A tryptophan sits in a loop of this target, a pyridoxamine 5'-phosphate oxidase N-terminal domain-containing protein from the Terrabacteria group, and offers its broad ring to a 114-residue nanobody. No binding has been measured here: every structure and every effect is a prediction.

Target sequence: MVAIDTSTDFGKRLLERLHDEEIVWLVTVNRHGVPQPSPVWFHWEQDEVLIFSQPNAPKVRNIATNPAVALHLNSSPHGDDIAILTGTAEVADDAPKVDQVDAFVRKYERGLRSLGMAPEEMAASYSATIRVTIEHVRGW

Starting nanobody: QVQLVESGGGLVQAGGSLRLSCAASGSGFDPDAEGWYRQAPGKQRELVAAIILMLYIEYADSVKGRFTLSRDNAKNTVYLQMNSLKPEDTAVYYCNVVGDGNYWGQGTQVTVSS

Residues are numbered sequentially along each chain, without an antibody numbering scheme. At the start, the binder's CDR2 residues Leu53, Met54 and Leu55 gather around that tryptophan, the target's Trp41, while CDR1 lies against the target's Pro39 and Ala57 to Lys59. Each candidate is compared with the parent sequence, the best design up to that point.

What does p.Asp30Glu/p.Ile51Val do to the starting design? It is predicted to impair binding severely. In the parent sequence, binder Asp30 rests against target Ala57 and Pro58 and forms a salt bridge with Lys59, while binder Ile51 touches target Leu115. The candidate cannot be placed reliably. Both mutations are conservative, so side-chain length may matter at one position or both.

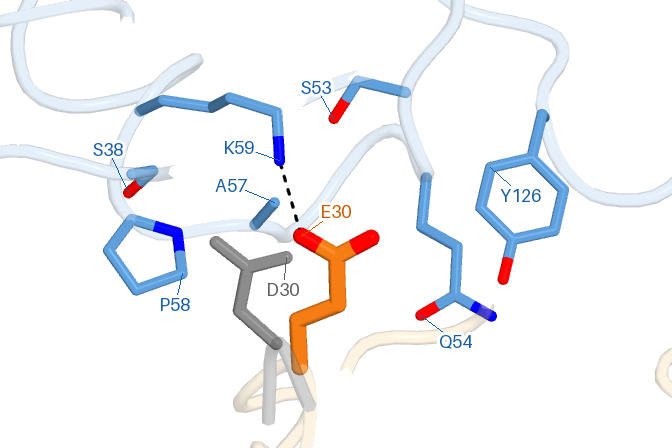
The p.Asp30Glu site near target Ala57, Pro58 and Lys59, with the old side chain gray, the new one orange and target residues blue. Throughout, dashed lines are the polar contacts of just the one model drawn; the text counts only contacts that most of the models share.

How does p.Gly28Asn/p.Leu53Gly fare? Predicted binding is greatly reduced, with no dependable pose. Binder Gly28 only grazes target Asn56, Pro58 and Arg61, but binder Leu53 lies against target Ile23 and Pro39 and makes a backbone hydrogen bond to Trp41. Glycine at 53 removes the nonpolar side chain and may loosen the backbone that forms this bond.

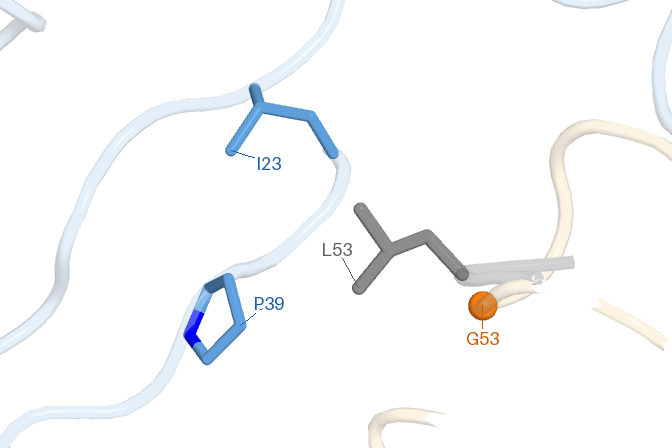
The p.Leu53Gly site, overlaid on the parent pose, with target Ile23 and Pro39.

What follows from p.Asp30Leu/p.Met54Val? Predicted binding is sharply reduced, and the complex becomes uncertain. Leucine cannot replace the binder's salt bridge to target Lys59. Binder Met54 reaches among target Trp41, Leu115, Met117 and Tyr126, a hydrophobic pocket that short, branched valine probably cannot fill. Either loss could be responsible.

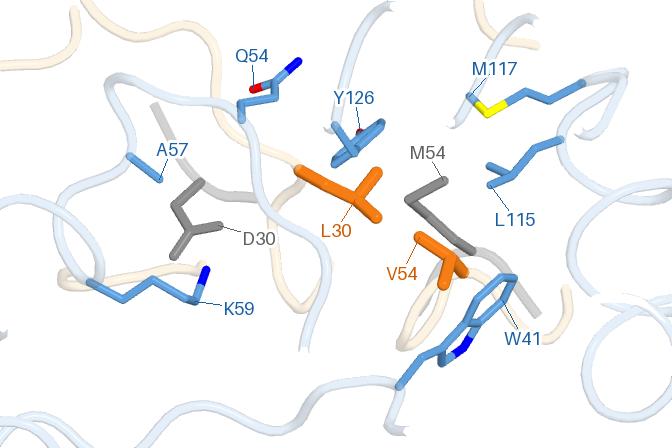
The p.Met54Val and p.Asp30Leu sites with target Trp41, Lys59, Leu115 and Tyr126.

What is the effect of p.Gly28Val/p.Ile57Leu? The pair is predicted to impair binding greatly, leaving no trustworthy arrangement. Binder Gly28 makes only glancing contacts, and binder Ile57 just brushes target Ser114, so lost contacts explain little. CDR1 may need the backbone freedom of glycine.

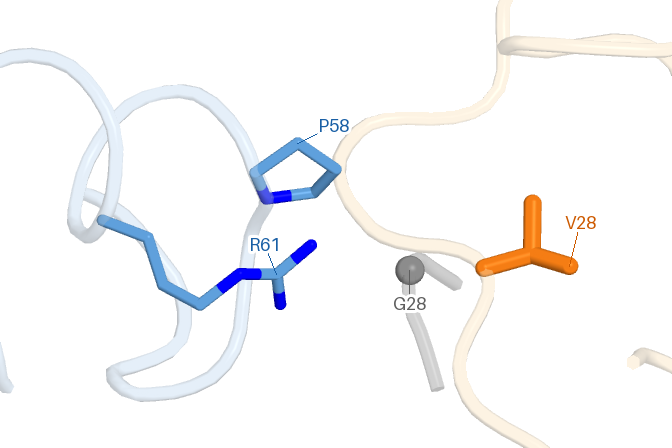
The p.Gly28Val site, overlaid on the parent pose, with target Pro58 and Arg61.

How does p.Asp32Phe/p.Asp100Phe compare? Predicted binding is improved, and this candidate becomes the parent sequence. Binder Phe32 keeps the contact with target Pro39, whose nonpolar ring plausibly suits an aromatic neighbour better than a carboxylate. In CDR3, Asp100 has no stable partner, whereas Phe100 settles against target Gln36, Ser38 and Pro58. The gain comes even though binder Met54 and Asn73 both lose touch with target Met117, and it cannot be assigned to either mutation alone.

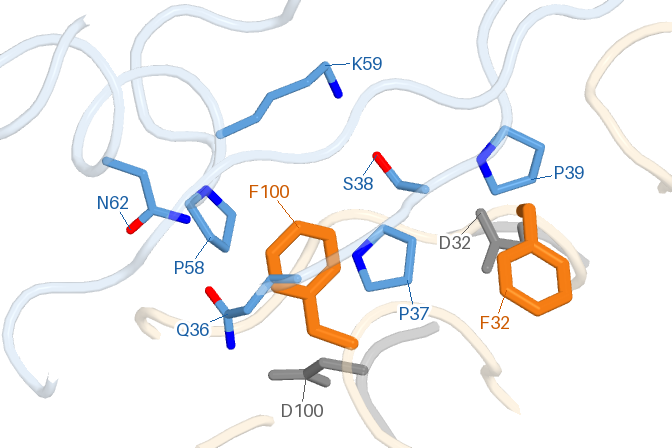
The p.Asp100Phe and p.Asp32Phe sites with target Gln36, Ser38, Pro39 and Pro58.

What happens with p.Asp30Tyr/p.Ile51Met? Predicted binding is much reduced, and the model finds no convincing fit. Tyrosine puts a large neutral ring where binder Asp30 pairs with target Lys59 and nestles against Ala57 and Pro58. Methionine at 51 stays hydrophobic but changes the shape facing target Leu115. The lost charge is a plausible cause, though it is not isolated.

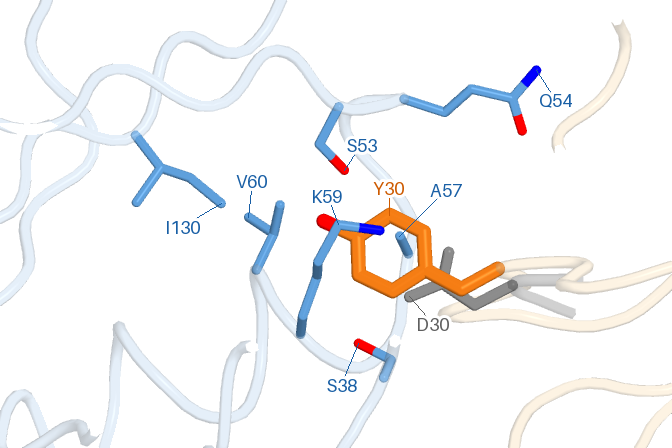
The p.Asp30Tyr site, overlaid on the parent pose, with target Gln54, Ala57 and Lys59.

Where does p.Leu53Gln/p.Phe100Leu lead? It is predicted to impair binding heavily, and the nanobody's position is unresolved. Glutamine brings a polar amide to the nonpolar surface of target Ile23 and Pro39, while leucine removes the flat ring lying on target Gln36, Ser38 and Pro58. Both patches may suffer.

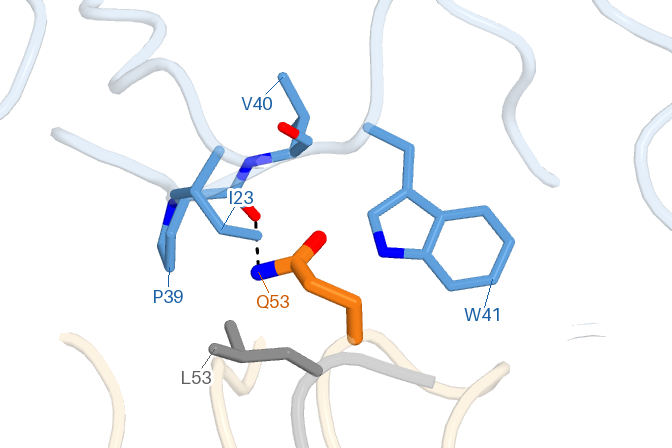
The p.Leu53Gln site with target Ile23, Pro39, Val40 and Trp41.

What comes of p.Leu53Val/p.Tyr56Trp? The pair is predicted to improve binding, and both mutations are carried forward. Binder Val53 retains leucine's contacts with target Ile23 and Pro39 and its backbone bond to Trp41, so a smaller hydrophobic residue appears sufficient. Binder Tyr56 skims target Ser114, and the larger Trp56 skims Arg110 too. Framework Asn73 regains target Met117. These modest shifts do not clearly explain the gain.

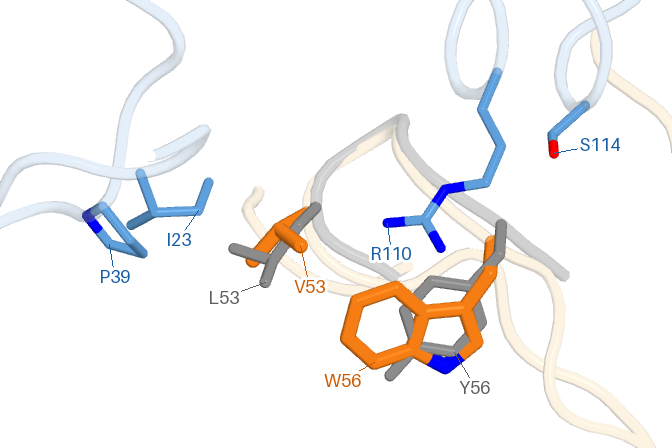
The p.Leu53Val and p.Tyr56Trp sites with target Ile23, Pro39, Arg110 and Ser114.

How does p.Phe29Leu/p.Asp30Met turn out? Predicted binding is strongly reduced, with no credible docking. Binder Phe29 has only light contact with target Gln54, Ala57 and Pro58, although its ring could support the shape of CDR1. Methionine at 30 gives up the charge that complements target Lys59.

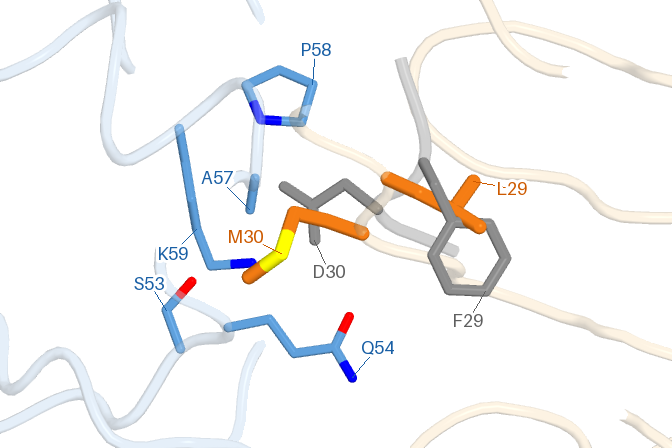
The p.Asp30Met and p.Phe29Leu sites, overlaid on the parent pose, with target Ala57, Pro58 and Lys59.

What does p.Val53Leu/p.Met54Arg bring? It is predicted to impair binding severely, and no reliable complex emerges. Leucine at 53 fits against target Ile23 and Pro39 in earlier parent sequences, so suspicion falls on arginine. It would put a charge where binder Met54 meets target Trp41, Leu115 and Tyr126, with no acidic residue among them to compensate.

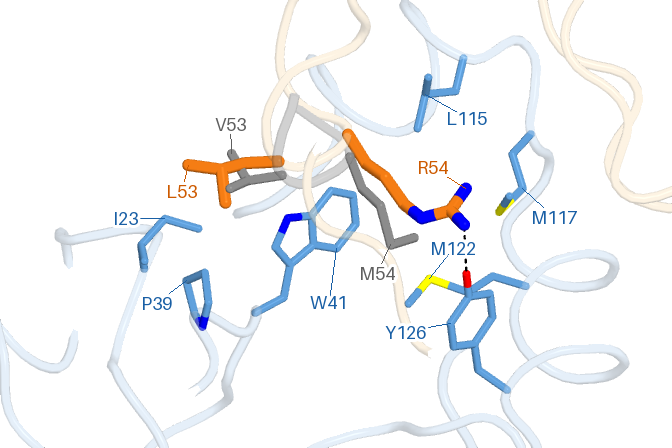
The p.Met54Arg and p.Val53Leu sites with target Ile23, Trp41, Leu115 and Tyr126.

What is the result of p.Ser27Val/p.Gly28Leu? Predicted binding is greatly reduced, and the pose is in doubt. In the parent sequence, binder Ser27 makes a backbone hydrogen bond to target Arg61, and binder Gly28 grazes target Pro58. Valine could in principle make the same bond, so the trouble may be that bulkier residues reshape this turn.

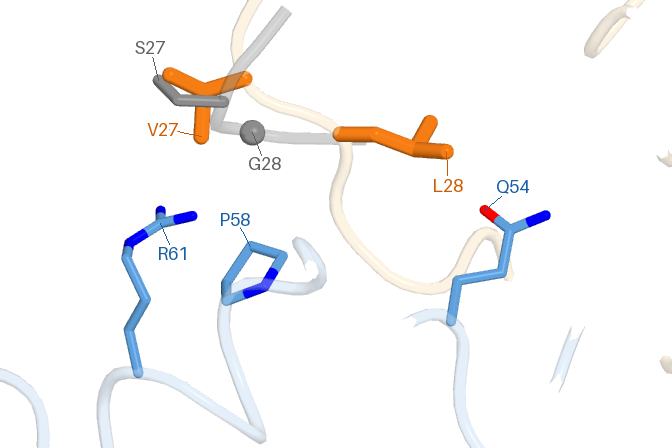
The p.Ser27Val and p.Gly28Leu sites, overlaid on the parent pose, with target Gln54, Pro58 and Arg61.

How does the model respond to p.Ile51Trp/p.Leu55Tyr? Predicted binding is drastically reduced, without a settled placement. Binder Ile51 meets target Leu115, and binder Leu55 fits among target Glu22, Ile23, Trp41 and Tyr108, with a backbone hydrogen bond to Ser114. Large rigid rings may overcrowd spaces that suit these aliphatic side chains.

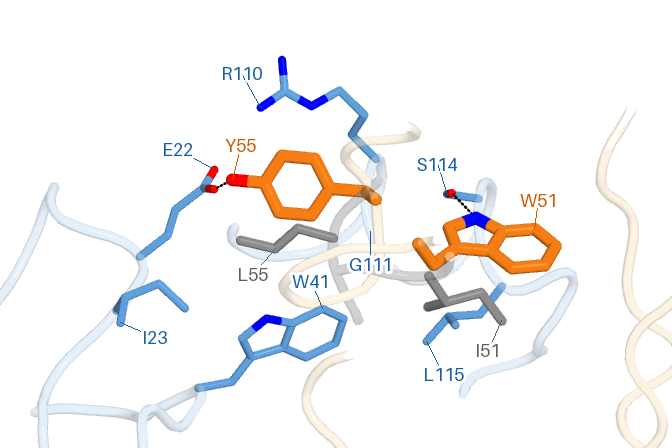
The p.Leu55Tyr and p.Ile51Trp sites with target Glu22, Ile23, Trp41 and Leu115.

What about p.Met54Gln/p.Ile57Ser? The pair is predicted to impair binding greatly, and no firm pose remains. Glutamine is close to methionine in length, but its amide would likely shed water without finding good partners among target Trp41, Leu115 and Tyr126. Binder Ile57 hardly reaches target Ser114, though serine there could affect the loop itself.

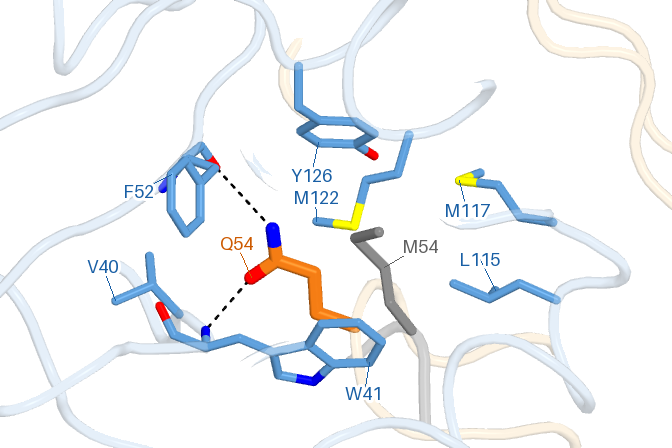
The p.Met54Gln site with target Trp41, Leu115, Met117 and Tyr126.

How does p.Phe29Leu/p.Ile51Glu perform? Predicted binding is steeply reduced, leaving the interface undefined. Glutamate places a negative charge where binder Ile51 makes a hydrophobic contact with target Leu115, a likely mismatch. Leucine at 29 again removes a ring at the edge of the interface and may share the blame.

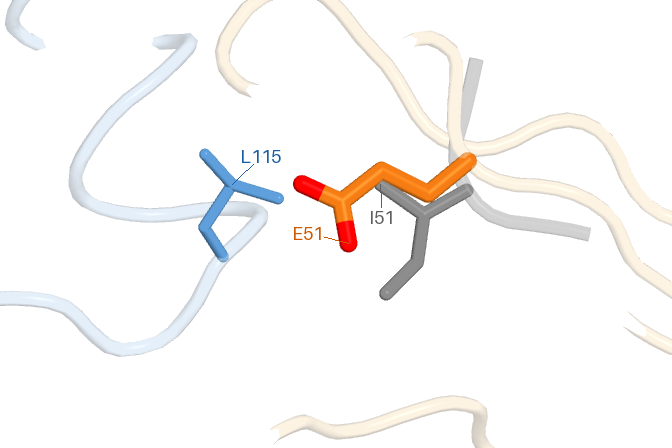
The p.Ile51Glu site with target Leu115.

What does p.Met54Asn/p.Ile57Glu change? Predicted binding is again much reduced, and the nanobody has no assured position. Asparagine is shorter and more polar than methionine, probably a poor match for target Trp41, Leu115 and Tyr126. Glutamate at 57 adds a charge near target Ser114, with a separate effect that is unknown.

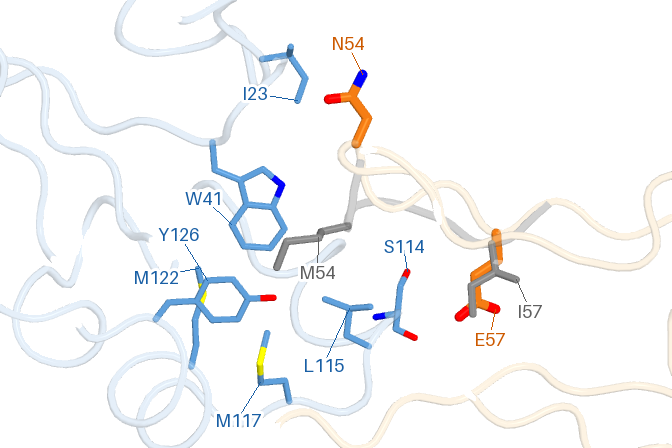
The p.Met54Asn and p.Ile57Glu sites, overlaid on the parent pose, with target Trp41, Ser114, Leu115 and Tyr126.

What happens with p.Phe29Tyr/p.Val53Met? The pair is predicted to improve binding, making this the new parent sequence. Binder Tyr29 keeps an aromatic ring and the same faint contacts. Binder Met53 preserves the contacts with target Ile23 and Pro39 and the backbone bond to Trp41, and also reaches Val40, suggesting that a long, flexible chain covers this surface more fully.

Elsewhere, binder Met54 regains target Met117, and binder Asn73 gains a hydrogen bond to target Glu121. Binder Asp30 no longer packs against target Lys59 but keeps the salt bridge. Neither mutation can take sole credit.

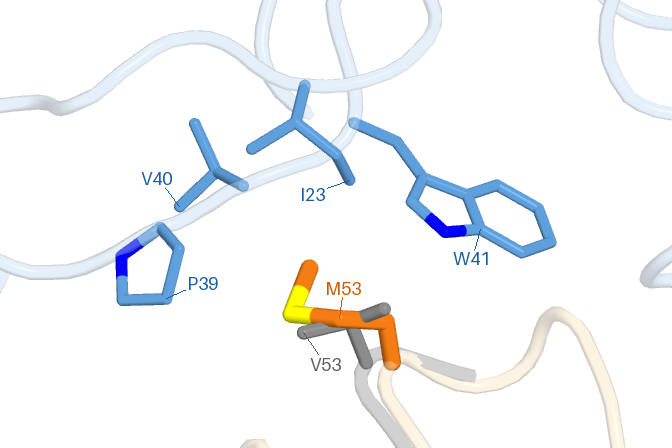
The p.Val53Met site with target Ile23, Pro39, Val40 and Trp41.

How does p.Asp30Gln/p.Met53Trp compare? It is predicted to impair binding sharply, with no believable pose. Glutamine can form hydrogen bonds but not a salt bridge with target Lys59. Tryptophan is hydrophobic but may be too bulky where binder Met53 lies along target Ile23, Pro39 and Val40.

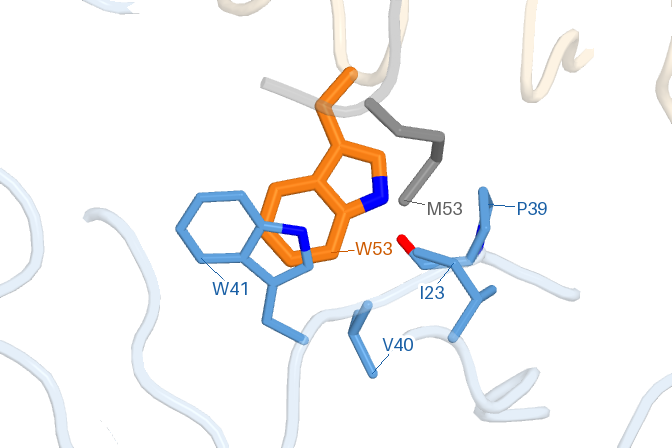
The p.Met53Trp site with target Ile23, Pro39, Val40 and Trp41.

What comes of p.Asp30Leu/p.Met53Leu? Predicted binding is greatly reduced, and the complex is poorly defined. Leucine at 53 might give up methionine's contact with target Val40, but earlier parent sequences accommodate it. Losing binder Asp30 and its bridge to target Lys59 is the likelier cause.

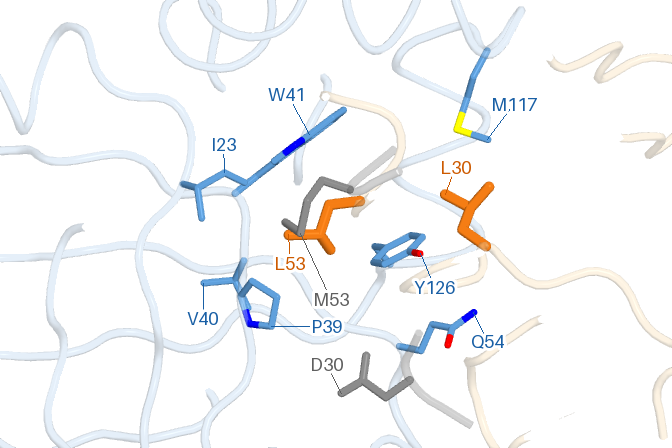
The p.Met53Leu and p.Asp30Leu sites with target Ile23, Pro39, Val40 and Gln54.

The best design overall carries p.Phe29Tyr/p.Asp32Phe/p.Leu53Met/p.Tyr56Trp/p.Asp100Phe. Its predicted binding is greatly improved over the start, and its interface is modelled with confidence.

Final nanobody: QVQLVESGGGLVQAGGSLRLSCAASGSGYDPFAEGWYRQAPGKQRELVAAIIMMLWIEYADSVKGRFTLSRDNAKNTVYLQMNSLKPEDTAVYYCNVVGFGNYWGQGTQVTVSS

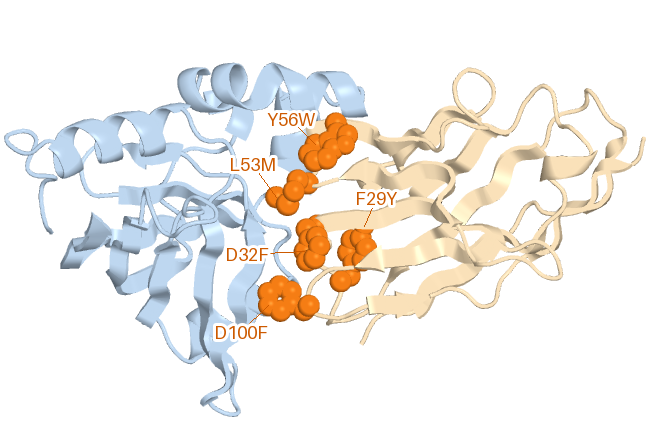
The whole final complex, with the target pale blue, the binder pale orange and side chains that differ from the start as orange spheres.

What does this target want from a binder? The predictions favor a hydrophobic CDR2 fitted around target Trp41. Binder position 53 takes leucine, valine or methionine against target Ile23 and Pro39, with a backbone bond to Trp41, and methionine extends to Val40. Binder Met54 fills the pocket lined by target Trp41, Leu115, Met117 and Tyr126, flanked by binder Ile51 on target Leu115 and binder Leu55 near target Tyr108.

They also favor binder Asp30 opposite target Lys59, phenylalanine at 32 on target Pro39, and phenylalanine at 100 across target Gln36, Ser38, Pro58 and Lys59. Around the rim, the binder's Ser27 backbone, Asn73 and Asn76 hydrogen-bond to target Arg61, Glu121 and Gln54, respectively, while aromatic residues at binder positions 29 and 56 accompany the gains.

The predictions argue against replacing binder Asp30, even with glutamate, or giving up Gly28, Met54 or Ile57. They also discourage polar or charged side chains at binder positions 51, 53 and 54, and large rings at 51, 53 and 55. Because every candidate changes two residues, these preferences are inferred from patterns across pairs.